The target is the SH2 domain of human Src-like-adapter: WLFEGLGRDKAEELLQLPDTKVGSFMIRESETKKGFYSLSVRHRQVKHYRIFRLPNNWYYISPRLTFQCLEDLVNHYSEVADGLCCVLTTPC

The starting antibody Fv, with its heavy chain (HC) and light chain (LC) each numbered sequentially, is: VH: QVQLVQSGAEVKKPGASVKVSCKAFGYTFTDYAIHWVRQAPGQGLEWVGWIFVSLGFTKYAQKFQGRVTMTRDTSISTAYMELSRLRSDDTAVYYCARLVEQNLKHDKGVWGQGTMVTVSS VL: DIQMTQSPSSVSASVGDRVTIACRASQDIDDLLNWYQQRPGKAPQLLIYAADELESGVPSRFSGSGSGTDFTLTINSLQPEDFATYYCQQSWDEPFTFGGGTKLEIK

This is the structural model for those sequences.
């Protein structure tokens, strides 16, 4: 589910293909800032969430919940939407 | 009801320090960051910095680095901003805020009422 | 730092008018763009978050649009209470910078 150098527009194209389902997702590295990630999720349309970094290199989408690695982030939001547009279901 | 209540106005001389408090009500204080934003009279909004309340991490705008310290006391749900070596151009209203950083359904923005800090000789 | 440029700096309009305010970011900020209203002597209040999401309790005459670098706040059918100063703010990266503001005045 991790994509390097994939832009917002290409992510939307891939997540809107006819065989994609609600909750289909990817994590992509920002084109403009190395080490910056975004989560793209298909619901009715594609939603994008910036994945922020803390000084200790942990990850978060919301300050109330931080993760040591991207895998832990994906696992959490695959179990509960927790403010996202939907739960994550299928890697793109 | 989510609310941020700030300490009262301050008048200081150049070279002094000021510490503004911001008490949170109606939500879990440790679940959010607190941002500090200032506004000089007749001017726009300027981001000063933020504190990640649960872990105590801070980030400051470069122009305030070395002069500003942001802290919190989670036992009383209160954030603080201290600005040292005050100058006349630090005269402003200082706001604390819980800002919306992301497109999430449950994150709501709220601002404190502002604290006027006047620096004059 | 990401620079946010608002235009116009001021606009005069009448009750019932439609007003459009622009905000431009110096780099791609996706949809992480907030709009605030500030009435004289009051703290700012969030109107729009994530470029086009209306904050709870905000009248439907307010709308936002845009992504990437170019964003717009639209106010349909201006009301007397809408005469205020409007700010955009990016939430993509620290420092979370504001636009210079747009003062909306009664004509």
């Amino acid at each position: 589910w991790l994509f390097e150098g994939l832009g917002r527009d290409k992510a939307e194209e891939l997540l809107q293909l006819p065989d994609t389902k609600v909750g289909s997702f990817m994590i992509r590295e920002s084109e403009t800032k190395k080490g910056f990630y975004s989560l793209s999720v298909r619901h009715r349309q594609v939603k994008h969430y910036r994945i922020f970094r803390l000084p200790n290199n942990w990850y978060y989408i919301s300050p109330r919940l931080t993760f040591q690695c991207l895998e832990d982030l994906v696992n959490h939001y695959s179990e509960v939407a927790d403010g996202l547009c939907c739960v994550l279901t299928t890697p793109c | 009801q989510v609310q941020l209540v700030q300490s009262g106005a301050e008048v200081k001389k150049p070279g002094a320090s000021v510490k503004v408090s911001c008490k949170a009500f109606g939500y879990t204080f440790t679940d959010y960051a607190i941002h500090w934003v200032r506004q000089a009279p007749g001017q726009g909004l300027e981001w000063v910095g933020w504190i990640f309340v649960s872990l105590g991490f801070t980030k400051y705008a470069q122009k305030f680095q070395g002069r500003v310290t942001m802290t919190r006391d989670t036992s009383i749900s209160t954030a603080y901003m201290e600005l040292s070596r005050l100058r006349s151009d630090d005269t402003a209203v200082y706001y604390c805020a819980r800002l919306v950083e992301q497109n999430l359904k449950h994150d709501k923005g709220v601002w404190g009422q502002g604290t006027m800090v006047t620096v004059s000789s | 730092d990401i620079q946010m440029t608002q235009s116009p700096s001021s606009v005069s309009a009448s009750v019932g008018d439609r007003v459009t305010i622009a905000c431009r970011a110096s780099q791609d900020i996706d949809d992480l763009l907030n709009w605030y209203q500030q009435r004289p002597g009051k703290a700012p209040q969030l109107l729009i978050y994530a470029a086009d999401e209306l904050e709870s309790g905000v009248p439907s005459r307010f709308s936002g649009s845009g992504s990437g670098t170019d964003f717009t706040l639209t106010i349909n059918s201006l009301q007397p209470e809408d005469f205020a100063t409007y700010y955009c703010q990016q939430s993509w990266d620290e420092p979370f910078t504001f636009g210079g503001g747009t003062k909306l005045e009664i004509k």

All structures and binding effects described here are predicted by computer, and none has been measured in a laboratory.

HC W50 grazes target Y60. HC Q102 lies against target Y49, R50 and I61, hydrogen bonding to the backbone of the last two, and HC L104 covers target Y49, I61, S62, G83 and L84. Would HC W50Y, Q102I and L104N together disrupt binding?

Yes, predicted binding is severely disrupted, so the start remains the parent sequence, on which the next round builds. The antibody shifts, HC I102 makes neither hydrogen bond, and HC N104 only brushes target G83. Isoleucine has no polar group to offer the target backbone, a plausible cause, though the three swaps are not separated.

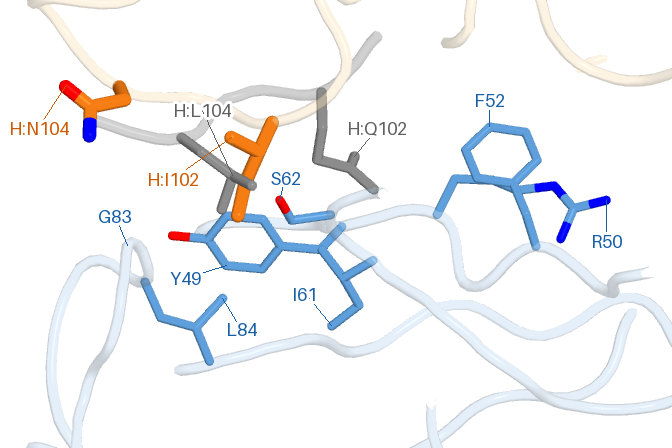
HC Q102I and L104N near target Y49, R50, I61 and G83, with old side chains gray, new ones orange and target residues blue. Only one of the repeated predictions is pictured each time, with dashes for its possible hydrogen bonds; the discussion ignores those that don't recur across predictions.

HC F57 rests on target L54, P55 and N56, while HC H106 just reaches target G83. Do HC F57Y and H106F leave binding intact?

Probably not: the prediction leans toward weaker binding, and the parent sequence stays. HC Y57 loses target N56, while HC F106 settles against target S62 and R64. That added contact may not repay the packing lost elsewhere.

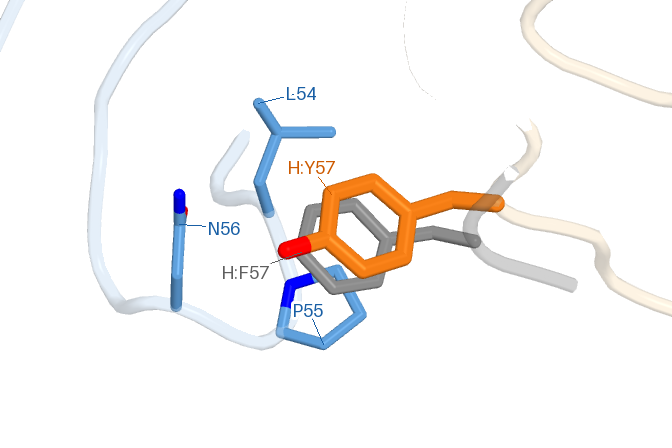
HC F57Y beside target L54, P55 and N56.

HC N103 has only glancing contact with target K47, Y49 and G83. If we introduce HC N103S, should we expect the binder to improve?

No, expect no meaningful change, and the swap is not kept. Serine still skims target K47 and Y49, so one small polar residue seems to serve as well as the other.

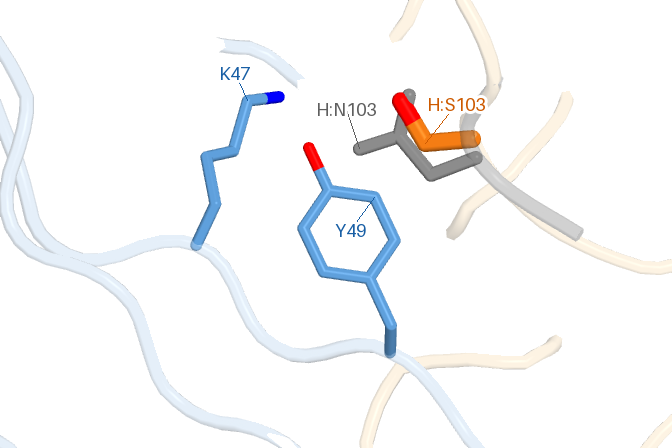
HC N103S beside target K47 and Y49.

HC Q102 bonds to the backbone of target R50 and I61, and LC D31 grazes target R8. Would HC Q102N with LC D31S disrupt binding?

No, the pair enhances predicted binding, and both swaps enter the parent sequence. HC N102 keeps both hydrogen bonds, while its neighbor HC N103 now bonds to the backbone of target H48 and leans on Y49. LC S31 has no steady contact. The shorter amide may seat the loop better along the target strand, but either swap could contribute.

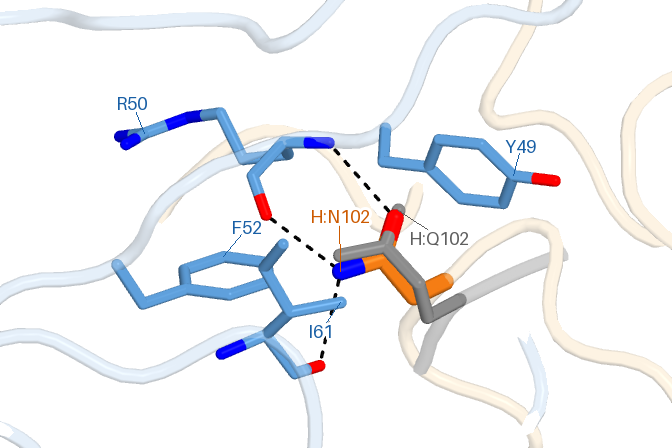
HC Q102N among target Y49, R50, F52 and I61.

HC N102 now holds those backbone bonds, HC K105 brushes target G83, and LC L32 lies against target R50. Do HC N102I, HC K105Y and LC L32D leave binding intact?

No, they badly impair modelled binding and are dropped. HC I102 meets target F52 and Y60 through P63 but forms no hydrogen bonds. HC Y105 has no stable partner, and LC D32 hardly reaches target R50 despite its opposite charge. Both rounds with isoleucine at HC 102 fare very poorly, suggesting that nonpolar packing cannot replace the amide, although neither tests it alone.

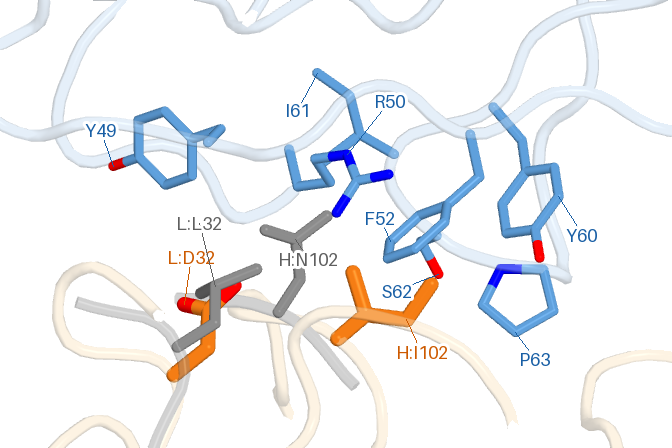
HC N102I and LC L32D near target R50, F52, I61 and P63.

LC D30 sits against target R8 and forms salt bridges with R8 and R28. Should we expect LC D30Y to improve the binder?

No, expect a decline, so aspartate stays. Tyrosine contacts target R8 and H48 and hydrogen bonds to R28, but the salt bridges are gone. These arginines likely prefer a negative partner.

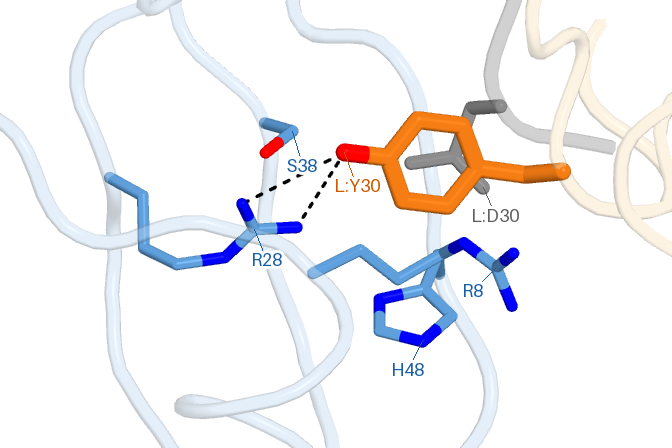
LC D30Y beside target R8, R28 and H48.

HC F52 nestles among target L54, Y60, P63 and T66, whereas LC D28 has no lasting contact. Would HC F52Y with LC D28Q disrupt binding?

Yes, computed binding falls sharply, and neither swap is kept. HC Y52 gains a hydrogen bond to the backbone of target P63 but loses Y60, and LC Q28 merely grazes target R8. LC W92 and D93 also leave target F36. Accommodating the hydroxyl may disturb the fit on this largely nonpolar patch, though its effect is not isolated.

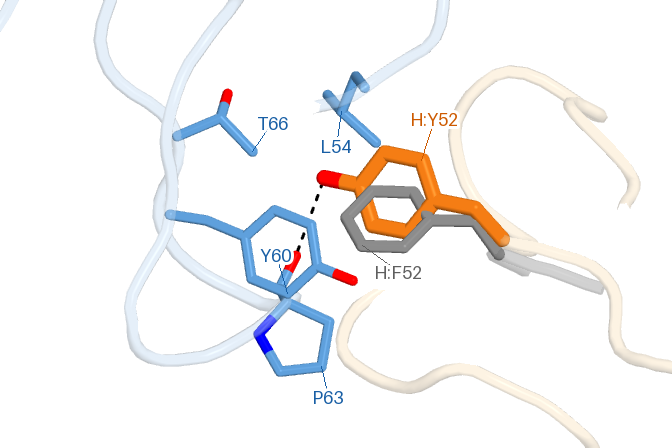
HC F52Y among target L54, Y60, P63 and T66.

HC S54 skims target P63, HC N103 engages target H48 and Y49, and LC D30 pairs with target R8 and R28. Do HC S54H, HC N103S and LC D30Q leave binding intact?

No, they impair predicted binding, and the parent sequence stands. HC H54 makes no steady contact, and HC S103 loses the bond to target H48. LC Q30 touches target R8 and hydrogen bonds to R28 without salt bridges. As with tyrosine there, the missing charge is a likely contributor.

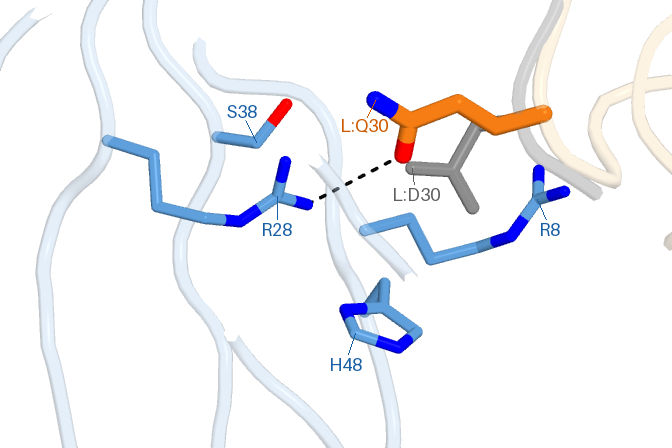
LC D30Q beside target R8, R28 and H48.

HC N103 bonds to the backbone of target H48 and rests on Y49, while HC K105 just reaches target G83. If we introduce HC N103P and K105P, should we expect improvement?

No, expect much the same binding, and neither is carried forward. HC P103 keeps target Y49 without the hydrogen bond, and HC P105 presses against target G83. New packing may offset the lost bond, or that bond may matter little.

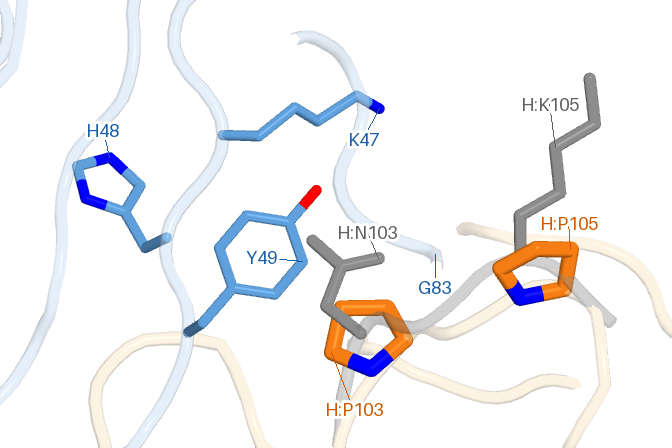
HC N103P and K105P near target H48, Y49 and G83.

HC F57 spans target L54, P55 and N56. HC L104 covers target Y49, I61, S62 and G83, the last of which HC K105 also brushes. Would HC F57V, L104Y and K105H disrupt binding?

Yes, binding is predicted to weaken, so all three are discarded. HC Y104 reaches further, hydrogen bonding to target R64 and the backbone of D82. However, HC V57 retains only target P55, HC H105 has no steady partner, and HC F52 loses target Y60. The lost aromatic packing may outweigh the new bonds.

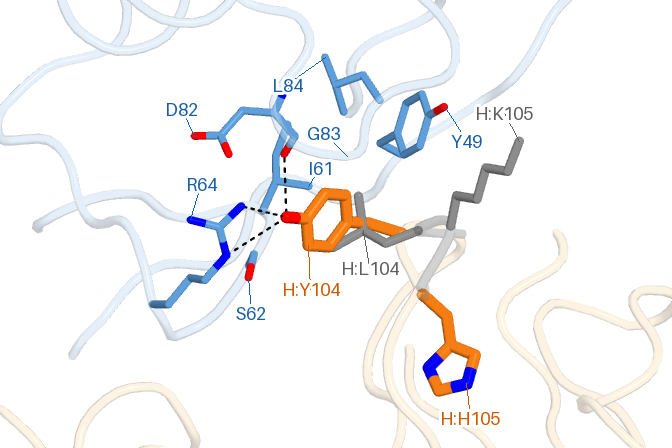
HC L104Y and K105H near target Y49, R64, D82 and G83.

LC E94 makes no steady contact with the target. Does LC E94D leave binding intact?

Yes, and it improves predicted binding, so it joins the parent sequence. Aspartate carries the same charge on a shorter side chain and likewise finds no stable partner, while HC L104 loses its packing against target G83. The contacts do not explain this gain.

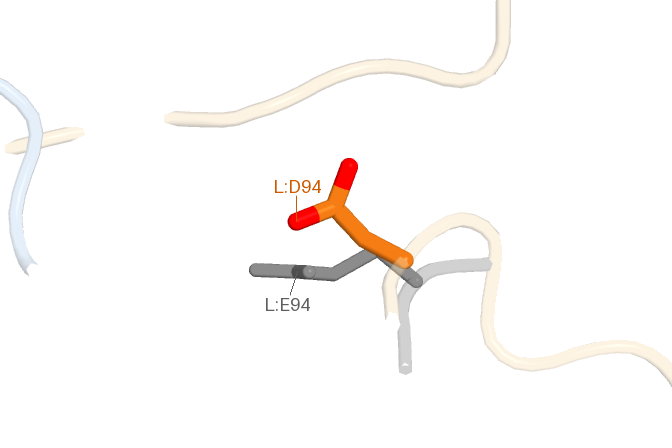
LC E94D, with no target residue near enough to be drawn.

HC A33 grazes target P63, HC E101 skims target F52 and P63, and LC E55 has no lasting contact. If we introduce HC A33I, HC E101L and LC E55Q, should we expect the binder to improve?

Yes, improvement is expected, and the parent sequence takes all three. HC I33 now fits against target Y60 and P63, HC L101 only brushes target F52, and LC Q55 remains unengaged. Isoleucine plausibly fills space that alanine leaves open on this nonpolar patch, but the gain belongs to the trio.

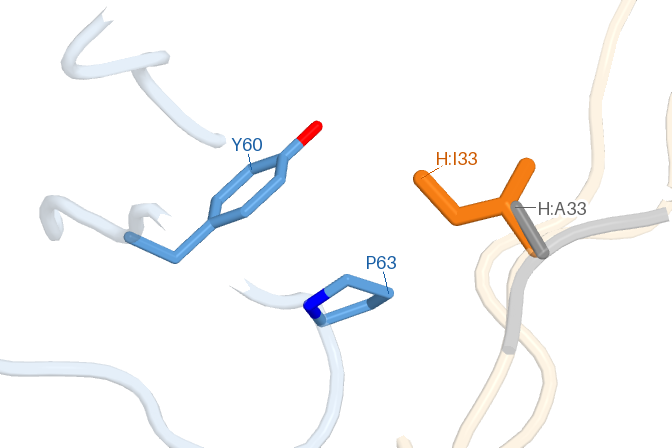
HC A33I beside target Y60 and P63.

LC W92 lies across target S30, F36 and R50, and its backbone hydrogen bonds to R50. Would LC W92Y disrupt binding?

No, modelled binding looks undisturbed, though with no gain tryptophan stays. Tyrosine gives up target S30 and F36 but keeps its packing and backbone bond with R50 and adds another hydrogen bond to it. Holding that arginine may be what counts here.

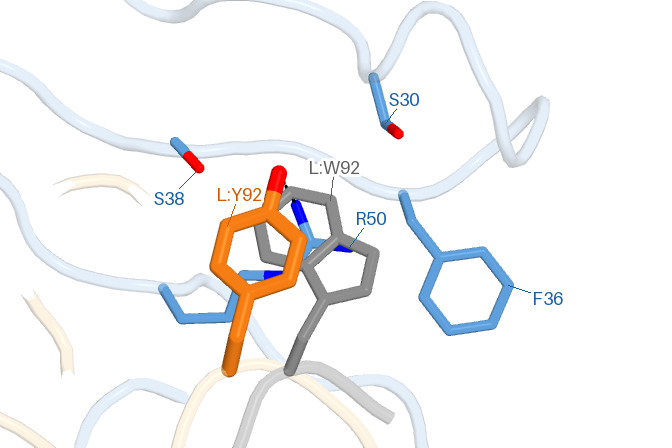
LC W92Y beside target S30, F36 and R50.

HC W50 now rests on target P55, and LC D93 on target F36. Do HC W50Y and LC D93V leave binding intact?

Yes, predicted binding is essentially untouched, and the parent sequence is unchanged. HC Y50 has no steady contact, while LC V93 still meets target F36. Neither original side chain seems essential, which also makes HC W50Y an unlikely cause of the first round's decline.

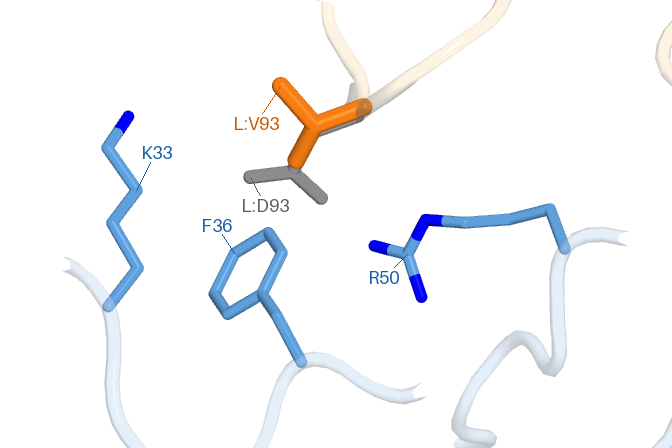
LC D93V near target K33, F36 and R50.

HC F52 contacts target L54, Y60, P63 and T66, and HC N103 engages target H48 and Y49. Should we expect HC F52M with N103Y to improve the binder?

No, expect a decline, and both swaps are set aside. HC M52 keeps only target L54 and P63, while HC Y103 loses the bond to target H48 and scarcely meets Y49. Since HC 103 tolerates serine and proline, the missing ring at HC 52 is the likelier cause, though a bulky tyrosine may also fit poorly.

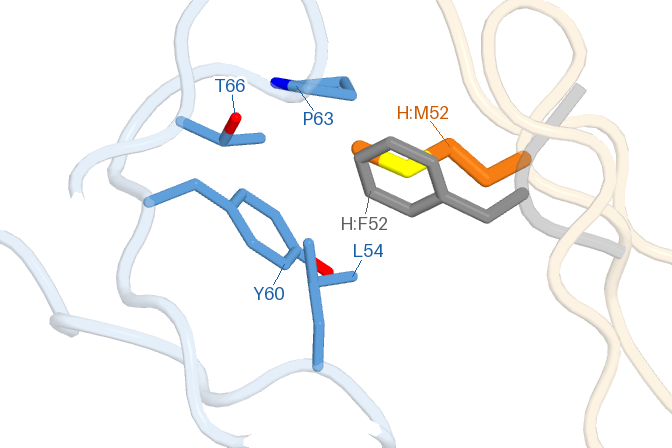
HC F52M among target L54, Y60, P63 and T66.

LC W92 still covers target S30, F36 and R50. Would LC W92L disrupt binding?

No, computed binding looks about the same, and tryptophan again stays. Leucine touches target F36 and R50 and preserves the bond to R50. That bond comes from the binder's backbone, which may explain why different side chains serve.

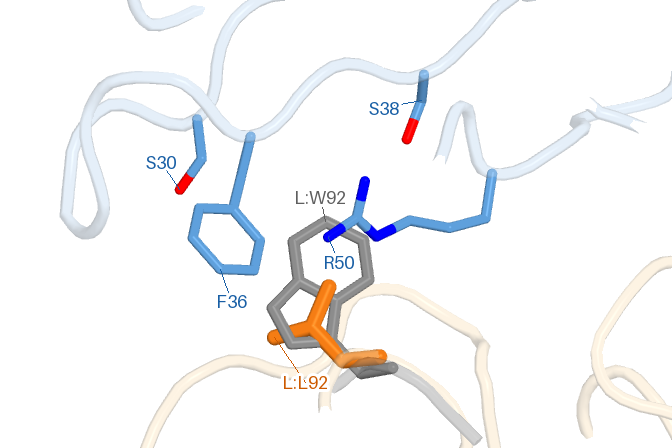
LC W92L beside target S30, F36 and R50.

HC L104 sits against target Y49, I61, S62 and G83. Does HC L104G leave binding intact?

Yes, predicted binding hardly changes, and the swap is not adopted. Glycine only grazes target Y49 and G83, but HC H106 now hydrogen bonds to target S62 and contacts G83, perhaps compensating. Leucine thus seems less necessary than its contacts imply, which points back to HC Q102I in the first round.

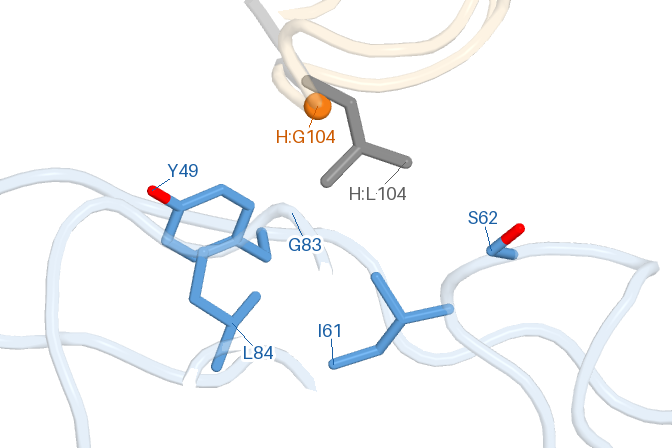
HC L104G near target Y49, I61, S62 and G83.

The best design overall carries HC A33I, E101L and Q102N with LC D31S, E55Q and E94D, and is predicted to bind far better than the start: VH: QVQLVQSGAEVKKPGASVKVSCKAFGYTFTDYIIHWVRQAPGQGLEWVGWIFVSLGFTKYAQKFQGRVTMTRDTSISTAYMELSRLRSDDTAVYYCARLVLNNLKHDKGVWGQGTMVTVSS VL: DIQMTQSPSSVSASVGDRVTIACRASQDIDSLLNWYQQRPGKAPQLLIYAADELQSGVPSRFSGSGSGTDFTLTINSLQPEDFATYYCQQSWDDPFTFGGGTKLEIK

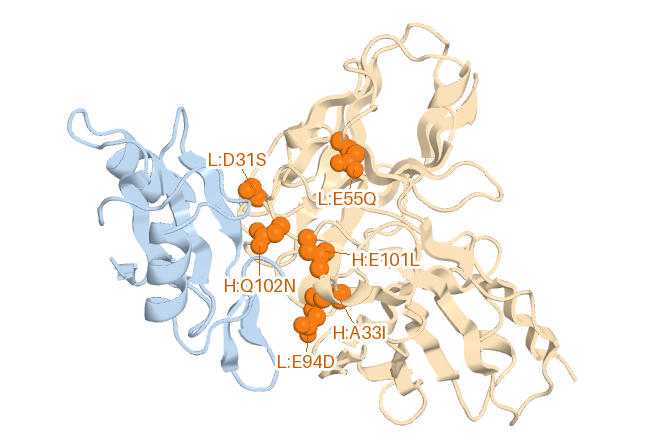
The final complex, with the target pale blue, the binder pale orange and side chains that differ from the start as orange spheres.

For this target, the predictions favor an amide at HC 102, asparagine in the best design, that hydrogen bonds to the backbone of target R50 and I61. They favor a negative charge at LC 30, facing target R8 and R28. They also favor nonpolar cover for target L54, P55, Y60 and P63, supplied by phenylalanines at HC 52 and 57 and isoleucine at HC 33. Of these preferences, only that at LC 30 rests on a swap tested alone. Aspartate at LC 94 also helps by itself, for no visible reason.

There is more freedom at LC 92, where tryptophan, tyrosine and leucine all hold target R50. HC 103 accepts serine or proline, and HC 104 even accepts glycine. The predictions argue against isoleucine at HC 102, a neutral residue at LC 30, and tyrosine or methionine at HC 52, and more tentatively against replacing HC F57. Extra contacts elsewhere are not expected to make up for losing the backbone bonds, the charge pairing or the aromatic fit.